User: Which surface of UPF0125 protein HMPREF1487_06685, from Gammaproteobacteria, does this antibody Fv cover?

Target: MAERITIEVALALHDEQALIAQEVPVGTTVREALELSGMAERFPKVPIDTLAVGLFGKVIPDADTRVLEAGDRIELYRPLIADPKEARKRRAELAKARKEGGAD

Starting Fv: VH: QVQLVQSGAEVKKPGASVKVSCKASGYTFTDYEIHWVRQAPGQGLEWMGYIAPQNGVTKYAQNFQDRVTMTRDTSISTAYMELSRLRSDDTAVYYCARLLTIPPSGYDFDYWGQGTTVTVSS VL: DIVMSQSPSSLSASVGDRVTITCKSSQSLFNEMMGKNFLAWYQQKPGKSPKLLIYWASTRQSGVPDRFSGSGSGTDFTLTISSLQPEDFATYYCQQGQRHITFGQGTKLEIK

Predicted complex (target, then binder):
């Protein structure tokens, strides 16, 4: 009887949005949960492995090793850098958040 | 168009259970989570959890984890919330709600049921 | 969980007044992927379901009058009603969607 946790995988592309809620074993990584979600099968034209990966609105660099916690939301995005104003704003907010909350 | 219609008011005794229904129409039921929010008399809004209708997976707020069960019947586009071991402080209006957009674009509730008053009195 | 604190808890004002309600969150609501703050404002009248006014901190929902505006970022947010109308006397809630869902405790706006 393996312990299981509920997590979500969300996709937000220009023309396609989806949410898959799922239960995964305790100890599952972000990458493993993406593979288990069936998102790639549901959206075969979307190069899932090239999308940015986030947790609760924060980009993560370590999806292959990051272990999920119950209630985590994995987010798949195309990078938001189509609008220069939004790109500058995003970089400024990210730099501020890293300086203030570096312990994350 | 998009509508969430809830079951009628309930009066219960402490220790009983209540099951509130939320019938959805005007959209593809399995595409959106159904969230449940309650409001005690004169109090604020309290999120209880959600159900994903496609596969029945649920997430409950911690203080309801032991007592709440959320289910759905996709054949009639209906979600249910059952709260057990009722106490007098469970007296509240219970709402079902749906998001404006699909996550992760936002988590803003644009569609609400009319509310179901549950009164728990000894 | 992210704690949402509203101020003030209640407010008395007259028709025509400018009103400001604030909301503070215990963690940043800035979503790096969307470039938006996941903060919403709701209006609720007695016996009625909440009505969405503002999402993404500053975007008015369709059908919401121009006198309602939202501002702020990160952890500090403001709802402003520029000229109160009789129908604006209600309770207002902020809500975060960055990490699960939590609501502020509400601000009751009453006629003076």
């Amino acid at each position: 009887m393996a312990e299981r946790i509920t997590i979500e995988v969300a996709l937000a592309l220009h023309d396609e949005q989806a949410l898959i809620a799922q239960e995964v074993p305790v100890g599952t990584t972000v990458r493993e949960a993406l593979e288990l979600s069936g998102m790639a099968e549901r959206f075969p034209k979307v190069p899932i492995d090239t999308l940015a990966v986030g947790l609760f609105g924060k980009v993560i660099p370590d999806a292959d090793t990051r272990v999920l916690e119950a209630g985590d939301r994995i987010e798949l995005y195309r990078p938001l850098i189509a609008d220069p104003k939004e790109a500058r704003k995003r970089r400024a907010e990210l730099a501020k958040a890293r300086k203030e909350g570096g312990a994350d | 168009q998009v509508q969430l219609v809830q079951s009628g008011a309930e009066v219960k005794k402490p220790g009983a259970s209540v099951k509130v229904s939320c019938k959805a129409s005007g959209y593809t039921f399995t595409d959106y989570e159904i969230h449940w929010v309650r409001q005690a008399p004169g109090q604020g809004l309290e999120w209880m959890g959600y159900i994903a209708p496609q596969n029945g997976v649920t997430k409950y707020a911690q203080n309801f984890q032991d007592r709440v069960t959320m289910t759905r019947d996709t054949s009639i586009s209906t979600a249910y919330m059952e709260l057990s071991r009722l106490r007098s402080d469970d007296t509240a209006v219970y709402y079902c709600a749906r998001l404006l957009t699909i996550p992760p674009s936002g988590y803003d509730f644009d569609y609400w049921g009319q509310g179901t008053t549950v009164t728990v009195s000894s | 969980d992210i704690v949402m604190s509203q101020s003030p808890s209640s407010l008395s004002a007259s028709v025509g007044d400018r009103v400001t309600i604030t909301c503070k969150s215990s963690q940043s609501l800035f979503n790096e992927m969307m470039g938006k703050n996941f903060l919403a404002w709701y209006q609720q009248k007695p016996g009625k379901s909440p009505k969405l006014l503002i999402y993404w901190a500053s975007t008015r929902q369709s059908g919401v009058p121009d006198r309602f505006s939202g501002s702020g970022s990160g952890t500090d947010f403001t709802l402003t009603i520029s000229s109160l109308q009789p129908e604006d006397f209600a309770t207002y809630y902020c809500q975060q969607g960055q990490r699960h869902i939590t609501f502020g405790q509400g601000t009751k706006l009453e006629i003076k």

Reply: Mostly strands and a neighboring loop. Numbering each chain sequentially, the heavy chain covers target Glu8 and Gln17 through Gln22, while the light chain covers target Phe56 through Val59, Tyr77 and the helix around Glu93. Nothing here has been made or assayed; structures and outcomes alike are computed.

User: Does heavy I102F/P103G tend to improve or spoil binding?

Reply: It is predicted to improve it greatly, giving the best design so far. Heavy Ile102 rests against target Gln17 and Ala18, and heavy Pro103 against target Leu19, whereas their replacements only graze the target. Elsewhere, light Asn31 gains a hydrogen bond to target Glu75 and heavy Tyr50 loses one to target Glu8. These contacts hardly explain the gain; glycine may let the loop relax.

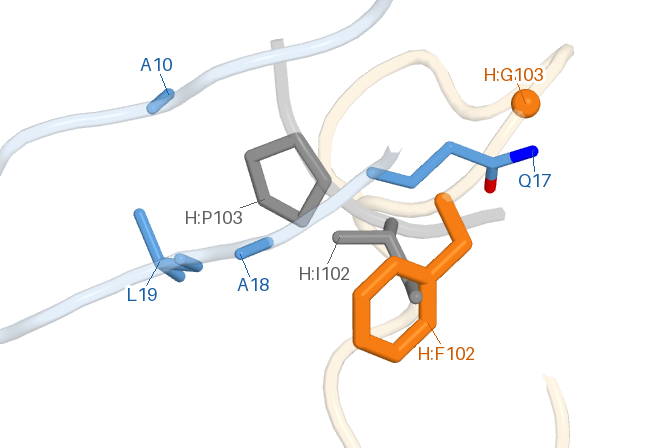
Heavy I102F/P103G, with old side chains gray, new ones orange, and target Ala10, Gln17, Ala18 and Leu19 blue. Only one of the repeated predictions is pictured each time, with dashes for its possible hydrogen bonds; the text counts only contacts that most of the models share.

User: What is the expected outcome of adding heavy E33F?

Reply: Likely improved binding, so this swap is kept. Heavy Glu33 touches target Leu19 but lies near the similarly charged Glu8. Phenylalanine spreads across target Leu19, Ile20 and Ala21, and heavy Tyr50 regains its hydrogen bond. Relieving repulsion and covering a nonpolar strand probably both help.

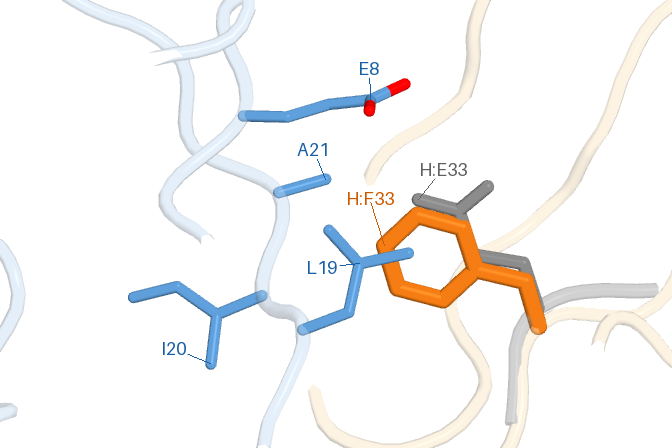
Heavy E33F beside target Glu8, Leu19, Ile20 and Ala21.

User: With heavy F102W/G103E, would the complex be more or less stable?

Reply: Less stable, by prediction. In the best design so far, heavy Phe102 now nestles against target Ala10, Ala12, Arg73 and Glu75. The variant's pose shifts, with tryptophan and the glutamate's backbone both meeting target Gln17. The ring may be too large, or the loop may need glycine.

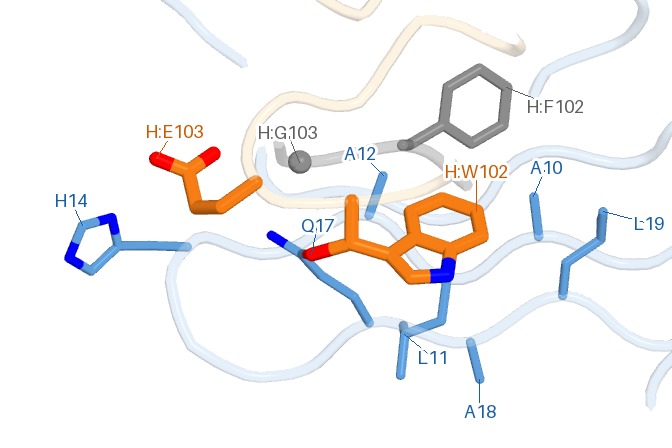
Heavy F102W/G103E near target Ala10, Ala12, Gln17 and Leu19.

User: Does heavy L99E/L100I/Y107D make this a weaker binder?

Reply: Yes, it is predicted to be far weaker. Heavy Tyr107 hydrogen-bonds to target Glu8 and leans on Leu19 and Arg73, while the two replaced leucines make little or no contact. The variant cannot be placed reliably, so repulsion between the new acids and target Glu8 is only a possibility.

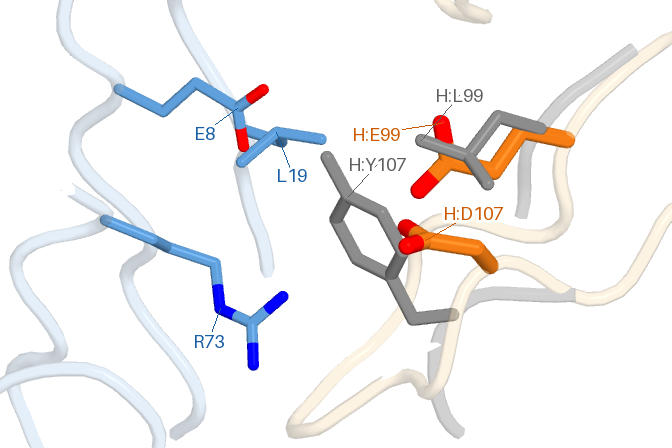
Heavy Y107D and L99E laid onto the earlier pose, with target Glu8, Leu19 and Arg73.

User: Thinking about light M33L/Q98W. Worth it?

Reply: Probably not; binding is predicted to fall. Light Met33 reaches target Ala52, Val53, Gly54 and Glu75, which branched leucine misses, perhaps for lack of reach. Light Gln98 hydrogen-bonds to target Phe56's backbone, whereas tryptophan simply lies against that residue. The pose shifts, and neither swap can be blamed alone.

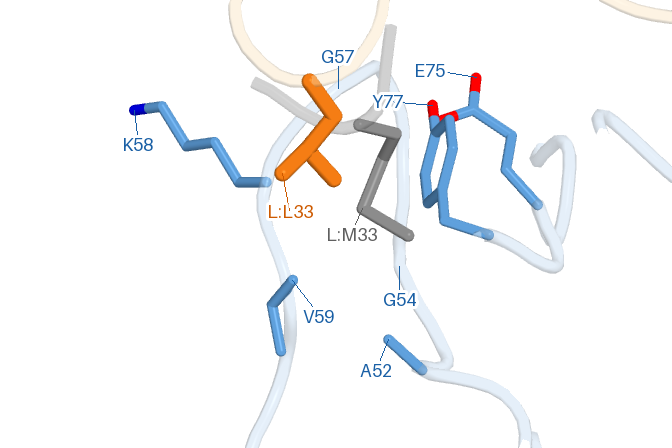
Light M33L among target Ala52, Gly54, Gly57, Val59 and Tyr77.

User: Imagine a version differing only by heavy Q54E/T101K/P104K. How would its affinity compare?

Reply: Higher predicted affinity, making it the best design so far. Heavy Gln54 has no lasting contact, but glutamate forms a salt bridge with target Arg42. The lysines largely surrender their predecessors' contacts with target Leu19 and Gln17. The charge pair is a plausible cause, although three swaps and a shifted pose leave that unproven.

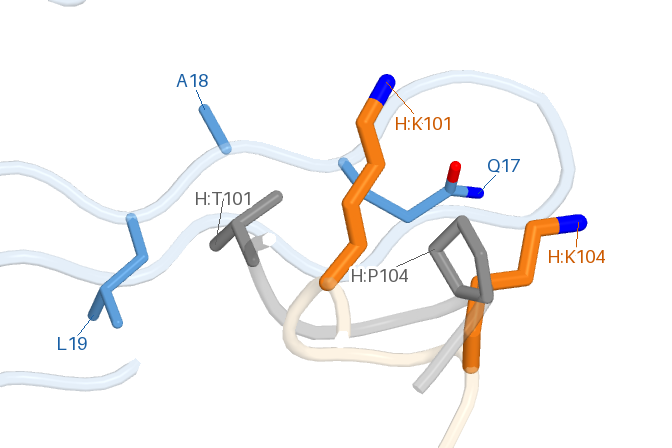
Heavy P104K and T101K beside target Gln17, Ala18 and Leu19.

User: Does heavy F102Y with light M34Y improve or spoil binding?

Reply: Neither, the predictions suggest. Heavy Tyr102 leaves phenylalanine's site for target Ala18, Ile20 and a hydrogen bond to Arg42. Light position 34 trades target Tyr77 for Ala10, Ala12 and Gln17. Gains and losses may cancel, and neither swap is kept.

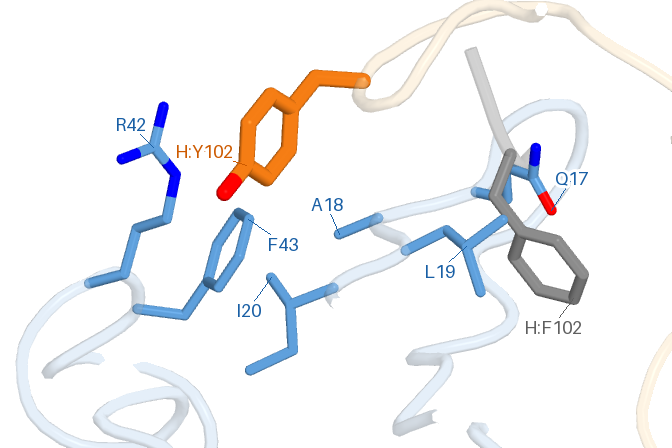
Heavy F102Y, the old binder laid onto the new pose, with target Ala18, Ile20 and Arg42.

User: Report the expected outcome of light N31T.

Reply: Likely comparable, so asparagine stays. Light Asn31 touches target Gly57 and hydrogen-bonds to Glu75. Threonine keeps the former contact and adds target Tyr77, suggesting the hydrogen bond is replaceable.

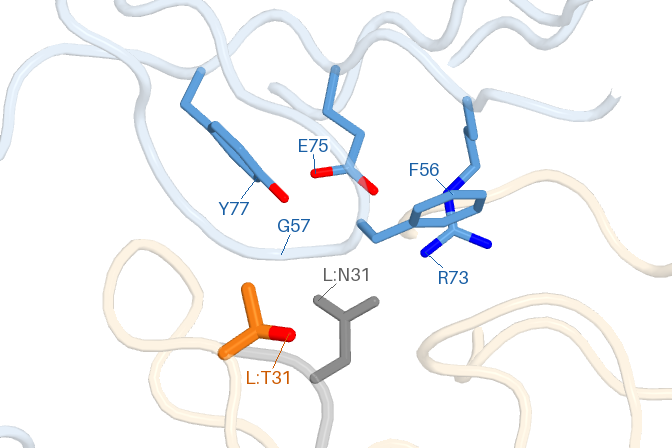
Light N31T near target Gly57, Glu75 and Tyr77.

User: Would heavy F33W/Y107N with light M34S make the complex more or less stable?

Reply: Less stable, as modelled. Heavy Trp33 keeps phenylalanine's partners, but heavy Asn107 loses tyrosine's hydrogen bond to target Glu8 and scarcely reaches Arg73. Light Ser34 only brushes target Tyr77, where methionine rests. The shortened side chains are the likelier culprits.

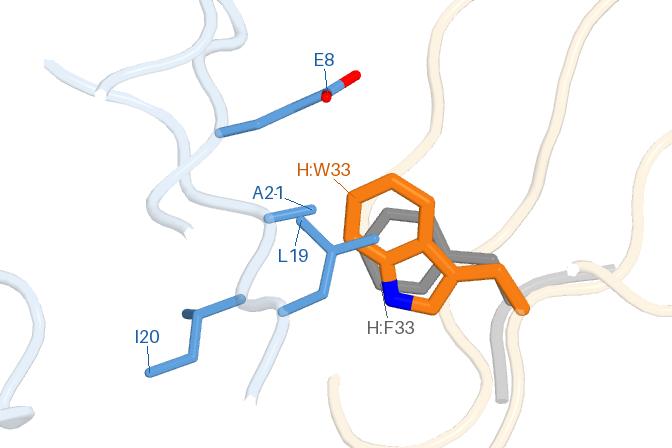
Heavy F33W against target Glu8, Leu19, Ile20 and Ala21.

User: Does heavy F102Y alone weaken binding?

Reply: Not weaker, just equivalent in the predictions, and it is not kept. The ring again leaves its site around target Ala10 to hydrogen-bond with Arg42. As the pose shifts, heavy Tyr107 releases target Glu8 and heavy Lys59 forms a salt bridge with it, perhaps compensating.

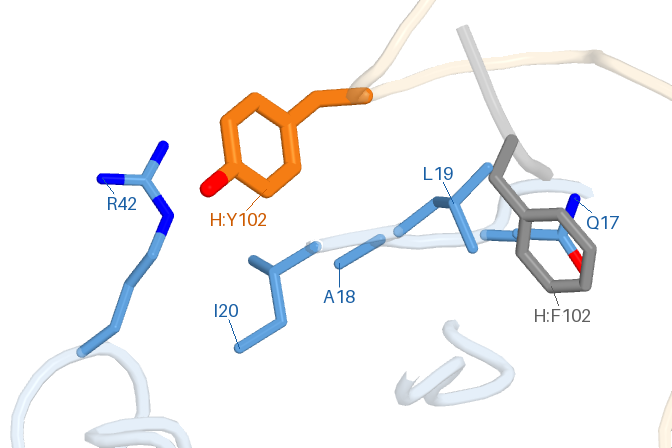
Heavy F102Y, the old binder laid onto the new pose, near target Ala18 and Arg42.

User: Is light F30R worth it?

Reply: Not for binding; no change is expected. Light Phe30 lies on target Glu93 and Ala97, while arginine merely skims target Gly57. That helix contact appears to contribute little.

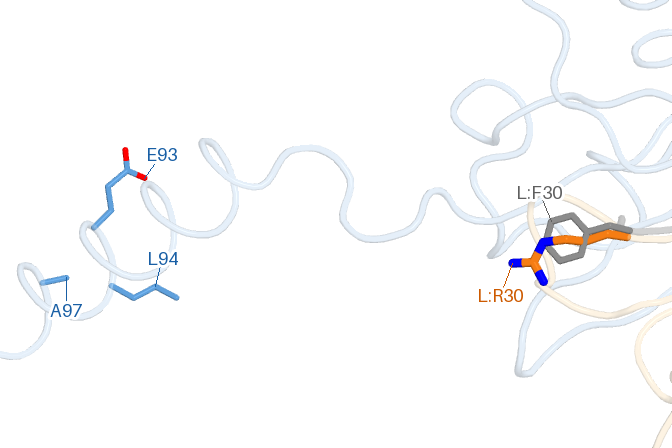
Light F30R beside target Glu93, Leu94 and Ala97.

User: How would affinity compare with only light F30L changed?

Reply: Computed affinity is roughly unchanged. Leucine also gives up the helix and just brushes target Gly57, so this position seems to tolerate both charged and nonpolar replacements. Phenylalanine stays.

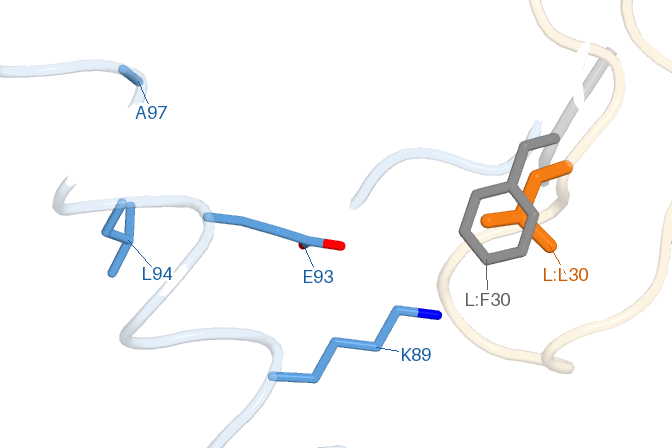
Light F30L beside target Lys89, Glu93, Leu94 and Ala97.

User: Does heavy L99F with light Q98L/R99A tend to improve or spoil binding?

Reply: It is predicted to spoil it. Both new light residues touch target Phe56, and position 98 keeps its backbone hydrogen bond to target Arg73. Heavy Phe99 presses on target Leu19, which leucine hardly reaches, but heavy Phe102 loses target Ala10 and Ala12. Added bulk may displace the loop.

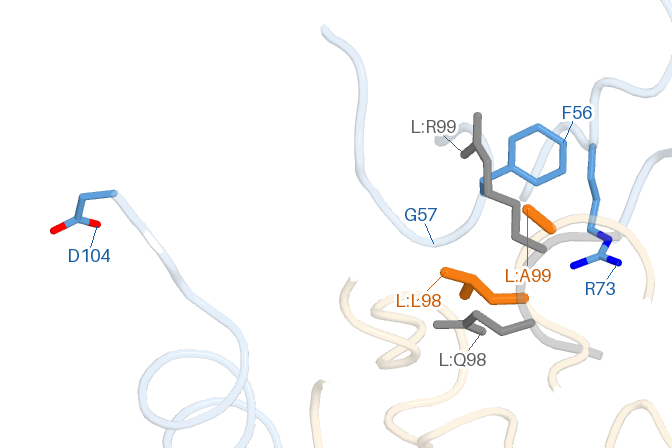
Light Q98L/R99A near target Phe56, Gly57 and Arg73.

User: What outcome is expected from heavy K101T/F102I?

Reply: Likely comparable, so neither reversion is kept. Unlike lysine, heavy Thr101 settles on target Gln17 and Ala18, while heavy Ile102 retains only target Arg73 among phenylalanine's partners. Either these offset each other or the ring matters less than its contacts suggest.

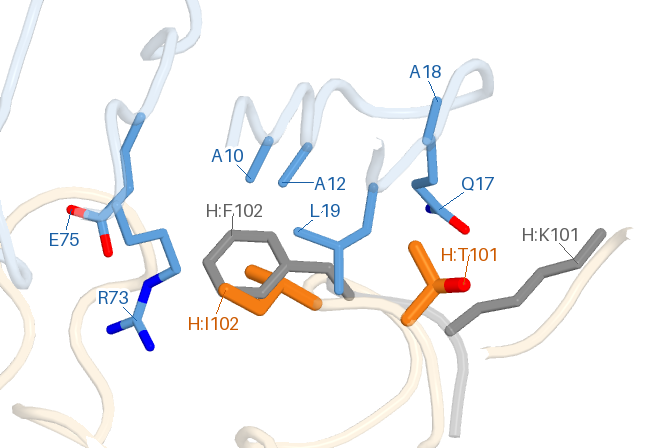
Heavy K101T/F102I with target Ala10, Ala12, Gln17, Ala18 and Arg73.

User: If heavy L99Y/G103V and light H100S go in, is the complex more or less stable?

Reply: It is predicted to be less stable. Heavy Tyr99 and Val103 firm up faint contacts with target Leu19 and Gln17, but light Ser100 loses histidine's hold on target Phe56 and Gly71. Heavy Phe33 and Phe102 also shed contacts, possibly through crowding.

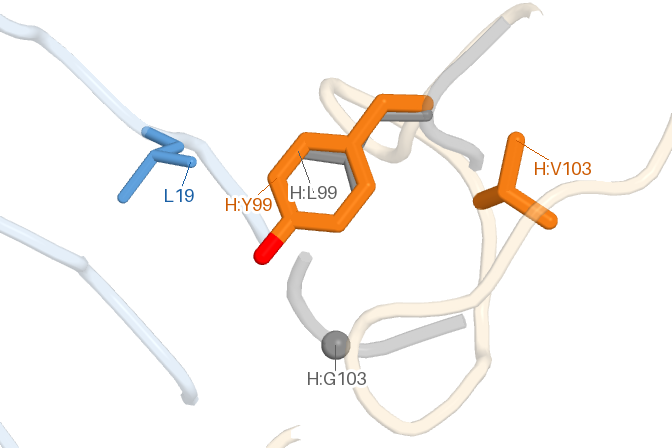
Heavy L99Y/G103V, the old binder laid onto the new pose, with target Leu19.

User: Which design is best overall, and what does this target want?

Reply: The best carries heavy E33F/Q54E/T101K/I102F/P103G/P104K and the original light chain. It is predicted to bind far better than the start, with a confidently modelled interface.

Its sequence: VH: QVQLVQSGAEVKKPGASVKVSCKASGYTFTDYFIHWVRQAPGQGLEWMGYIAPENGVTKYAQNFQDRVTMTRDTSISTAYMELSRLRSDDTAVYYCARLLKFGKSGYDFDYWGQGTTVTVSS VL: DIVMSQSPSSLSASVGDRVTITCKSSQSLFNEMMGKNFLAWYQQKPGKSPKLLIYWASTRQSGVPDRFSGSGSGTDFTLTISSLQPEDFATYYCQQGQRHITFGQGTKLEIK

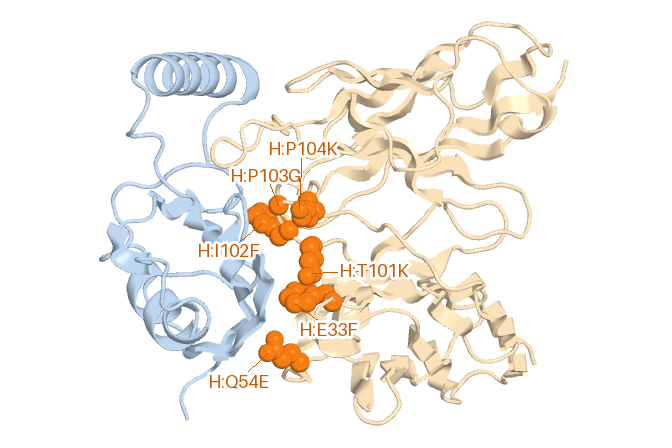
The final complex, with the target pale blue, the binder pale orange and changed side chains as orange spheres.

The predictions favor an aromatic over an acid at heavy 33, covering target Leu19 through Ala21; this is the only gain traced to a single swap. From combined swaps, they favor glycine at heavy 103, an acid at heavy 54 facing target Arg42, and tyrosine at heavy 107 between target Glu8 and Arg73. They also support keeping flexible light Met33 against the target's Ala52 strand and light His100 against target Phe56.

Light 30, light 31 and heavy 102 tolerate some variety. The predictions discourage acids near target Glu8 and, more tentatively, larger side chains at heavy 99 or 103 and nonpolar replacements for light Gln98.